A phenylalanine on a loop, flanked by a serine and an asparagine on one side and lying near a run of strand residues, marks this site on a DUF4296 domain-containing protein from Bacteroidota. The binder is a nanobody. All structures and binding outcomes here are computational estimates, and none has been measured.

Target sequence: MKKALVVGLVLLSVVSCNKETPVEKSISNYVQTSFKDPSSYEKISIAVLDTVTVAKKIKTYEDRGVSHEQFDNEPKDKFLYYTISHKYRANNSFGALMIYDDIVSMDKDLKITGSHSVDE

Starting nanobody: QVQLVEYGGGSVQAGGYLRLSCVASGSTSSIYETGWYRQAPGKERELVASITSNGRTGYADSVKGRFTISRDNAKNTVYLQMNSLKPEDTAVYYCAAPLSENLDQVYWGQGTQVTVSS

The predicted pose of the binder on its target:
């Protein structure tokens, strides 16, 4: 219970603490439209973790020892998606306020294309 | 029509680890979210971790970073990996699954004791 007003001056924001970044706005809209109890939502942090390219996917496949043929004719610097860290509190189905630590995927238009928990 | 059974409780020293299992049987396709509650003597039951049918996991502050919930849908089993255990984690641990978003209709397991000695 305190003001968790840590302004994430991440990408396109000025130092002013009143403006959401485009990534933050996309996540905020998703919370309002898709969470069961949006009023319980409390952001902890949102951060871009990675910009995933064809080159990075090829390396991932090579590290796993699997074929990457579908990427062999693609430009190596071709954008695929962003990965975003989203940490927050929200009520779950039991009505309990819980901490979540999600990895969000976004396309080039910052639309959410997937989400999963960070847990190993 | 759903039965939940917990396994894996026991006694360990502080700093140790345990892994609990919650095996579900019956009409399990209706389970949207499964949780682990615990209740220490003289205290109210508290939810420490939960996982949804699509894999989203949540934790209470007191266990975040030490406990990990996971699931194996093929086995209808939810796991709680408990690392860096502390004496205050001593409790009976219960697996729970609500029938719906209405919390009045919750299936509970019988519980498994976890004891952490200093």
């Amino acid at each position: 219970m305190k003001k968790a007003l840590v302004v994430g001056l991440v990408l396109l924001s000025v130092v002013s603490c009143n403006k959401e970044t485009p990534v933050e706005k996309s996540i905020s809209n998703y919370v309002q439209t898709s969470f069961k109890d949006p009023s319980s939502y409390e952001k902890i942090s949102i951060a871009v973790l990675d910009t995933v390219t064809v080159a990075k996917k090829i390396k991932t496949y090579e590290d796993r020892g699997v074929s990457h043929e579908q990427f062999d004719n693609e430009p190596k610097d071709k954008f695929l998606y962003y990965t975003i860290s989203h940490k927050y509190r929200a009520n779950n189905s039991f009505g309990a306020l819980m901490i979540y630590d999600d990895i969000v995927s976004m396309d080039k238009d910052l639309k959410i294309t997937g989400s999963h928990s960070v847990d190993e | 029509q759903v039965q939940l059974v917990e396994y894996g409780g026991g006694s360990v020293q502080a700093g140790g680890y345990l892994r609990l299992s919650c095996v579900a049987s019956g009409s399990t396709s209706s389970i949207y979210e499964t949780g682990w509650y615990r209740q220490a003597p003289g205290k109210e039951r508290e939810l420490v971790a939960s996982i949804t049918s699509n894999g989203r996991t949540g934790y209470a502050d007191s266990v975040k970073g030490r406990f990990t919930i996971s699931r194996d849908n093929a086995k209808n089993t939810v796991y709680l990996q408990m690392n860096s255990l502390k004496p205050e984690d001593t409790a009976v641990y219960y697996c729970a699954a609500p029938l719906s978003e209405n919390l009045d209709q919750v299936y509970w397991g019988q519980g498994t004791q976890v004891t952490v000695s200093s």

Numbering runs sequentially along each chain, not by an antibody scheme. That phenylalanine is target F94, and binder E33, Y37, L47, A96 and P98 gather around it. CDR2 and nearby framework residues meet target I99, Y100, S117 and D119. Substitutions are always in the binder, and each mutant is compared with the baseline, the best design so far.

What does P98→L do in CDR3, where the proline rests against target F94?

Prediction: Affinity rises, and L98 joins the baseline. The leucine keeps the F94 contact and also reaches target S93. A longer hydrophobic side chain probably covers this loop more fully.

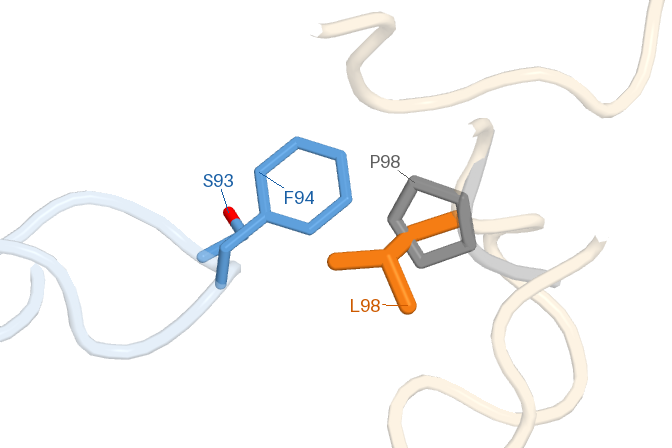
P98→L beside target S93 and F94, with the old side chain gray, the new one orange and target residues blue. Each close-up shows one of several predicted models, with close polar atoms joined by dashes; the description keeps to bonds found in a majority of the models.

How does T34→L fare, given that this CDR1 threonine only grazes target F94?

Prediction: The mutant comes out behind, so T34 stays. Leucine is just as marginal to F94. Its bulk may disturb the nanobody's own packing, though the contacts do not show a cause.

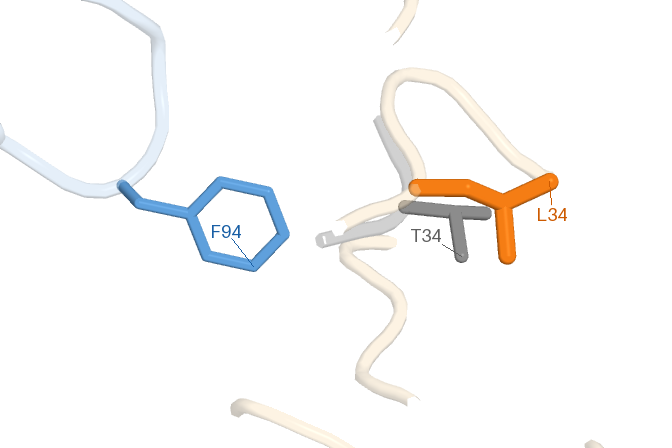
T34→L near target F94.

What follows from G55→K, at a CDR2 glycine that brushes target S117?

Prediction: Affinity is essentially unchanged, and the baseline keeps G55. The lysine lies against target E120 but forms no salt bridge, so the opposite charges seem to gain little from meeting.

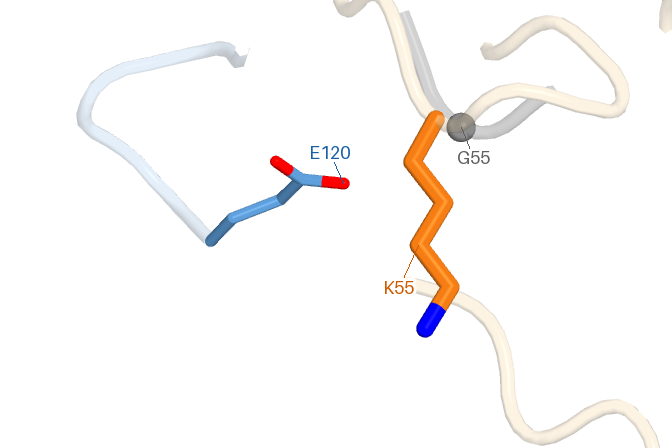
G55→K with target E120.

Binder S50 hydrogen-bonds to target N92 and touches F94. What happens with S50→W?

Prediction: Affinity falls sharply, and the substitution is dropped. No reliable binding pose emerges. Tryptophan probably cannot fit where a small hydroxyl side chain meets N92.

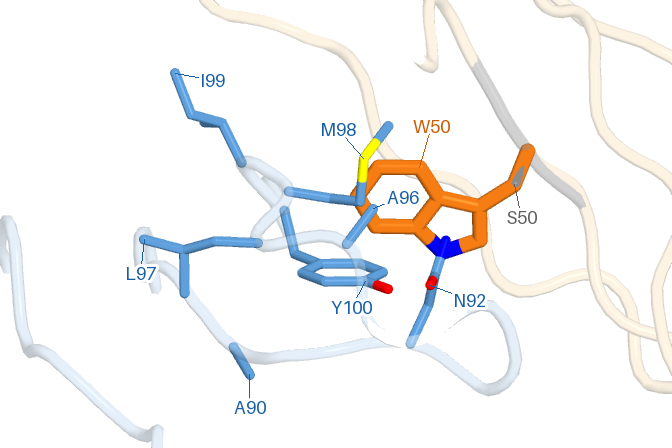
S50→W laid onto the earlier pose, among target residues including N92, A96, M98 and Y100.

What about T34→P, G55→E, R56→K and T57→I together? T34 and G55 have only faint contacts, R56 hydrogen-bonds to target Y88 and leans on Y100, and the T57 backbone bonds to target S117.

Prediction: The set is predicted to impair binding and is not kept. The nanobody docks differently, with K56 forming a salt bridge to target E69 and the other new residues making no lasting contact. Losing the CDR2 attachments may matter, but no single substitution can be blamed.

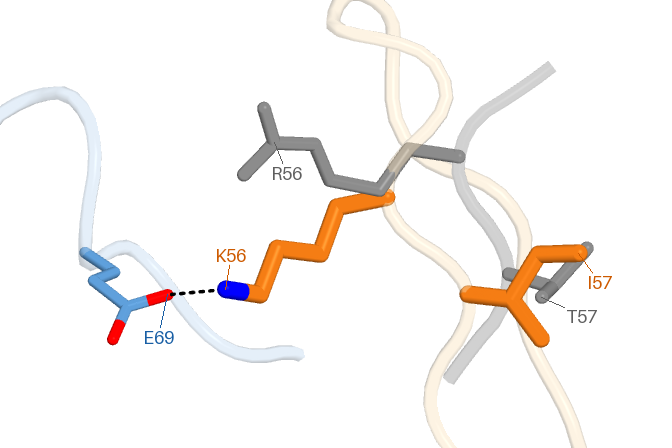
R56→K and T57→I with target E69, the old binder laid onto the new pose.

How do T34→V, G55→H, Y59→S and L103→F combine? Y59 pairs backbone to backbone with target I99, while T34, G55 and L103 skim target F94, S117 and K36, respectively.

Prediction: Affinity is lower, and the baseline stands. S59 preserves the backbone bond, V34 stays peripheral, H55 meets target E120, and F103 settles against target K36 and S93. The added contacts do not explain the decline.

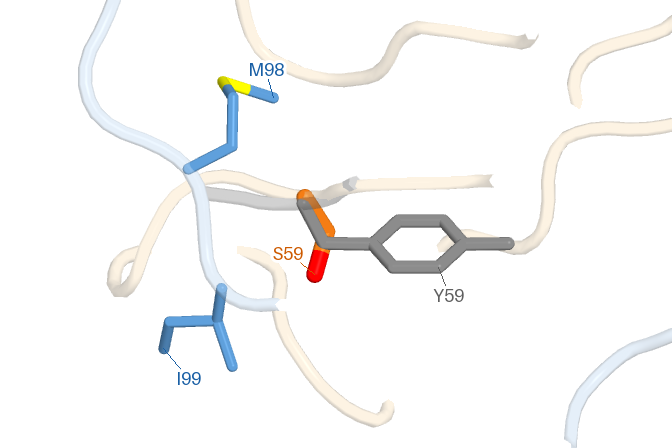
Y59→S beside target M98 and I99.

What is the effect of A97→L, at a CDR3 alanine on the fringe of target F94?

Prediction: This mutant is predicted to diminish binding, so A97 remains. Leucine gets no better hold on F94, while binder R56 gains a hydrogen bond to target S115. Neither observation accounts for the loss.

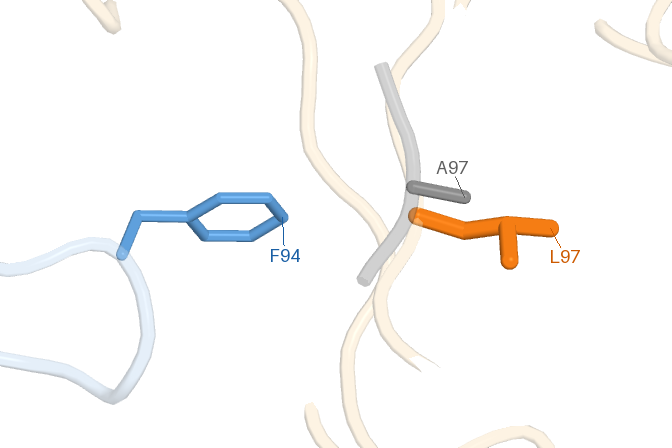
A97→L near target F94.

Binder V106, also in CDR3, scarcely reaches target F94. What does V106→T bring?

Prediction: The mutant comes out ahead, and T106 is carried forward. Its contact with F94 is still minimal. Threonine has valine's shape with an added polar character, which may suit the local surroundings, but no new target contact explains the gain.

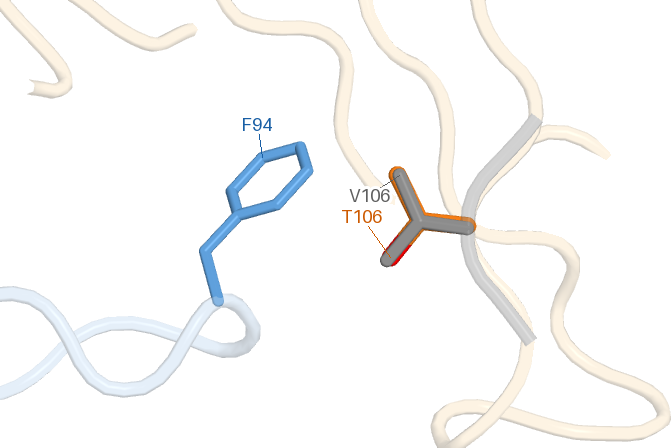
V106→T near target F94.

What happens with T57→K, where the threonine hydrogen-bonds to target S117 and D119 and also bonds to S117 through its backbone?

Prediction: Affinity holds about level, and T57 stays for now. Lysine retains the backbone bond and lies against S117, but the other hydrogen bonds go. The backbone bond may be the more important link, since either side chain allows it.

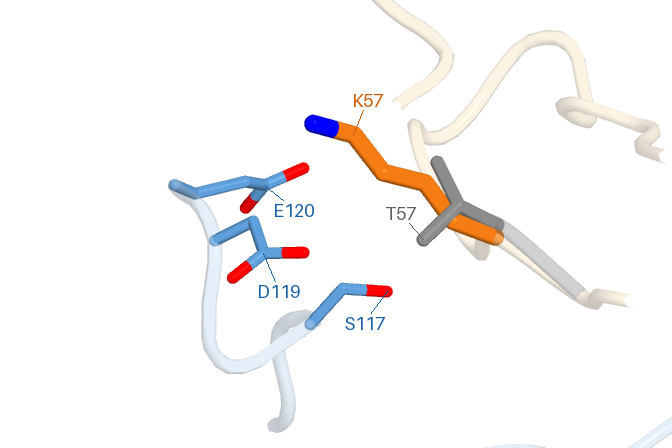
T57→K with target S117, D119 and E120.

How does G58→V fare, at a glycine in light contact with target M98, I99 and Y100?

Prediction: Affinity drops steeply, so G58 is retained. The model finds no convincing complex. Next door, binder Y59 pairs with the target backbone, and such a close approach probably leaves no room for a branched side chain.

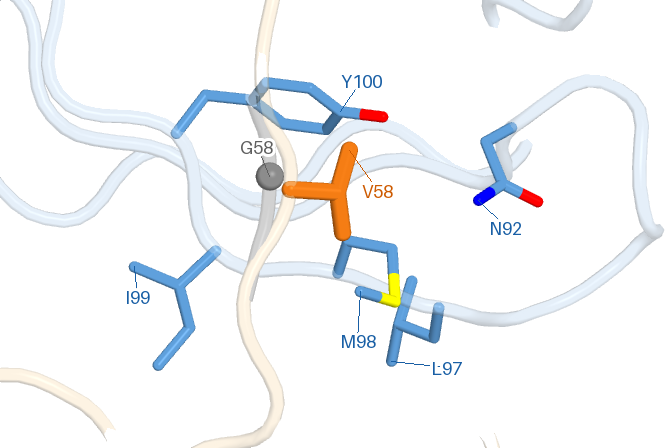
G58→V laid onto the earlier pose, near target N92 and L97 through Y100.

What comes of Y32→H, T34→V, G55→K and T57→K together? Y32 rests on target S93, T34 grazes F94, G55 skims S117 and E120, and T57 bonds to S117 and D119.

Prediction: The combination is predicted to boost binding and becomes the baseline. H32 hydrogen-bonds to target S93, while V34 remains marginal. Both lysines bond to target S117 through their backbones and touch E120, and K57 adds salt bridges to D119 and E120 and a bond to the D119 backbone. Binder E33 loses a hydrogen bond to N92 and some packing on S93, and binder T68 leaves D119.

Positive charge plausibly suits this acidic end of the target. Yet neither lysine helped alone, and H32 and V34 are not isolated, so the credit belongs to the set.

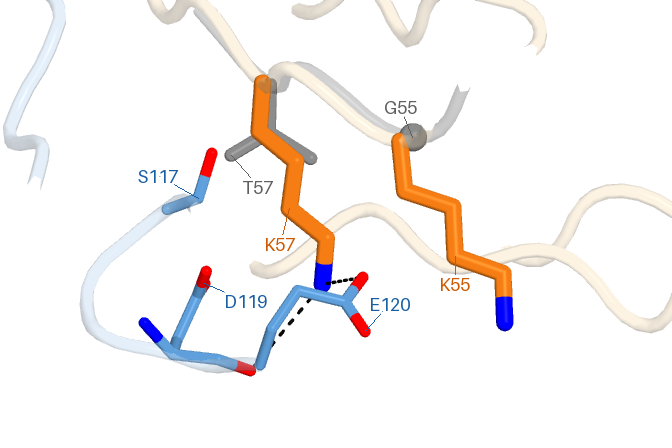
T57→K and G55→K with target S117, D119 and E120.

What does A97→W do to the alanine at the edge of target F94?

Prediction: Affinity is much the same, and A97 is kept. Tryptophan makes no persistent target contact, while binder E33 regains its packing on S93. Since the smaller leucine came out behind on an earlier baseline, size alone cannot explain this position.

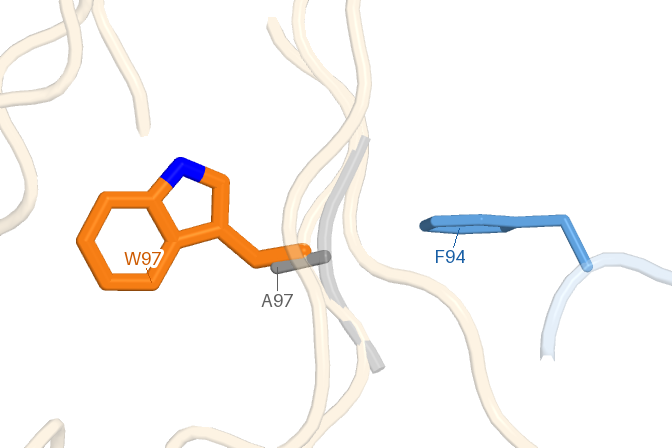
A97→W near target F94.

What about E33→H, K57→L, G58→M and A96→S? E33 bonds to target S93 and lies against N92 and F94, K57 engages S117, D119 and E120, G58 skims M98 through Y100, and A96 touches F94.

Prediction: The mutant comes out far behind and is discarded. It has no dependable pose. Filling the space at position 58 could be enough, as with valine, but the polar links from E33 and K57 are altered too.

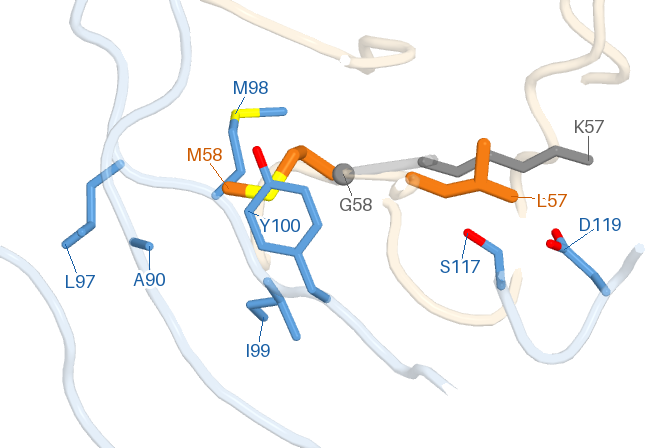
K57→L and G58→M laid onto the earlier pose, near target M98, I99, Y100, S117 and D119.

Binder E33 hydrogen-bonds to both the side chain and backbone of target S93, and sits against N92 and F94. What does E33→Y do alone?

Prediction: Affinity is much lower, so E33 stays. No credible pose is found. A bulky phenol probably cannot reproduce the way the carboxylate accepts hydrogen bonds from this loop.

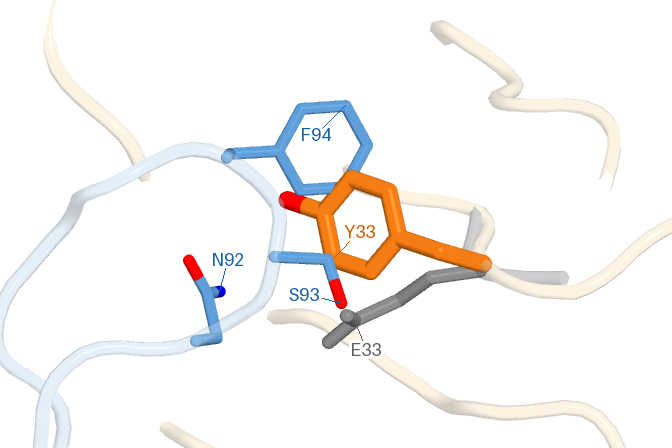
E33→Y laid onto the earlier pose, beside target N92, S93 and F94.

How do E33→D, R56→K, Y59→N and L103→R fare together? E33 grips the target's S93 loop, R56 meets Y88 and Y100, Y59 bonds to I99 and D119, and L103 brushes K36.

Prediction: The set is predicted to impair binding severely and is not adopted. D33 keeps a bond to target S93 and contact with F94, but loses N92 and the S93 backbone. K56 keeps arginine's partners and adds a salt bridge to target D102. N59 holds I99 but not D119, and R103 finds no stable partner. Binder H32, K55 and A96 also lose contacts with S93, S117 and F94, respectively. Shorter side chains may loosen the whole interface beyond what the new salt bridge repays.

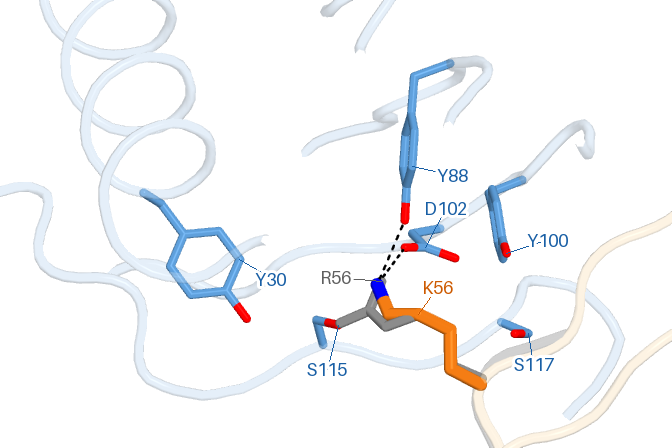
R56→K among target residues including Y88, Y100 and D102.

What follows from S50→W, K57→R, G58→F and L98→Y? S50 bonds to target N92, K57 pairs with D119 and E120, G58 lies by M98 through Y100, and L98 covers S93 and F94.

Prediction: Affinity falls a long way, leaving the baseline unchanged. The complex cannot be placed with confidence. Enlarging position 50 or 58 was already very costly alone, so crowding is likely, and little can be learned about R57 or Y98.

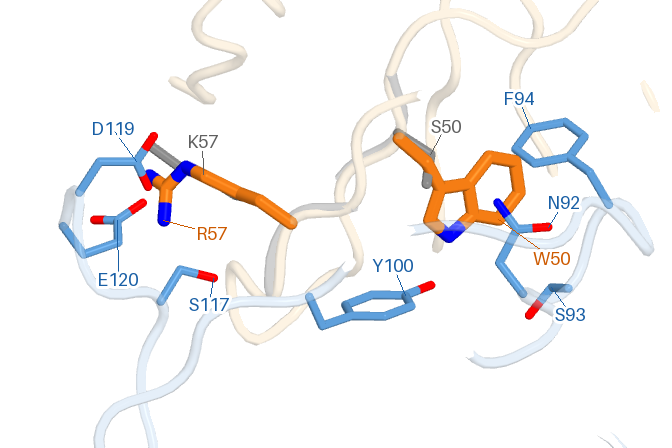
K57→R and S50→W laid onto the earlier pose, near target N92, F94, Y100, D119 and E120.

What results from H32→T, E33→S, V34→D and A96→R? H32 and E33 bond to target S93, A96 rests on F94, and V34 only grazes it.

Prediction: The set is predicted to diminish binding greatly and is left out. No trustworthy pose remains. It removes the side chains holding S93 and brings charges near an aromatic ring, either of which could be responsible.

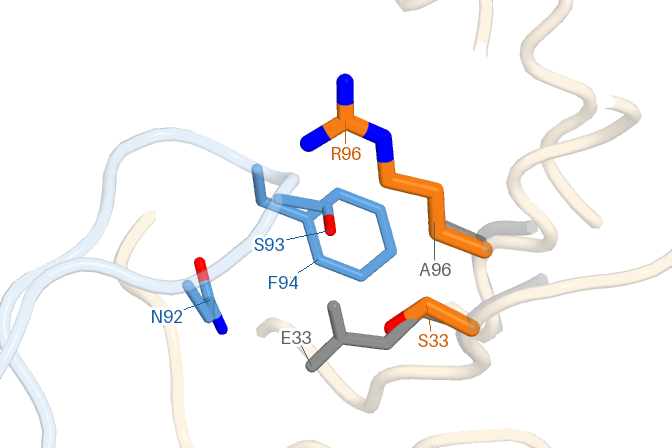
E33→S and A96→R laid onto the earlier pose, beside target N92, S93 and F94.

The best design overall carries Y32→H, T34→V, G55→K, T57→K, P98→L and V106→T. Its predicted affinity is far higher than that of the starting nanobody, and its interface is modelled with confidence.

Final nanobody: QVQLVEYGGGSVQAGGYLRLSCVASGSTSSIHEVGWYRQAPGKERELVASITSNKRKGYADSVKGRFTISRDNAKNTVYLQMNSLKPEDTAVYYCAALLSENLDQTYWGQGTQVTVSS

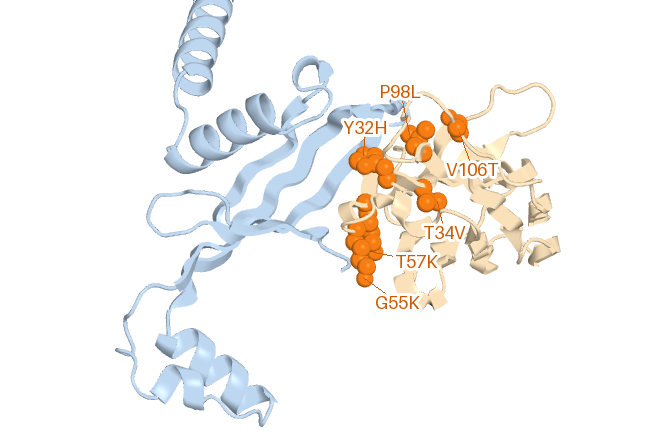
The whole final complex, with the target pale blue, the binder pale orange and side chains that differ from the start as orange spheres.

The predictions favor a binder that surrounds target F94 with hydrophobic surface, supplied here by Y37, L47, A96 and L98. Beside it, target S93 and N92 call for well-fitted hydrogen-bonding partners: glutamate at binder position 33 and a small serine at 50, with H32 also bonding to S93. Threonine is preferred to valine at 106, for reasons the contacts leave open.

Along the target's strands, the favored design keeps glycine at 58, the backbone pairing of Y59 with target I99, and R56 against target Y88 and Y100. Binder D61 and K64 supply opposite charges to target R89 and D101, though neither was varied. Lysines at 55 and 57 suit target S117, D119 and E120, with a predicted benefit seen only alongside H32 and V34.

The predictions argue most strongly against added bulk at 50 or 58 and against replacing E33, and more moderately against leucine at 34 or 97. They also caution against trading established contacts for a new salt bridge.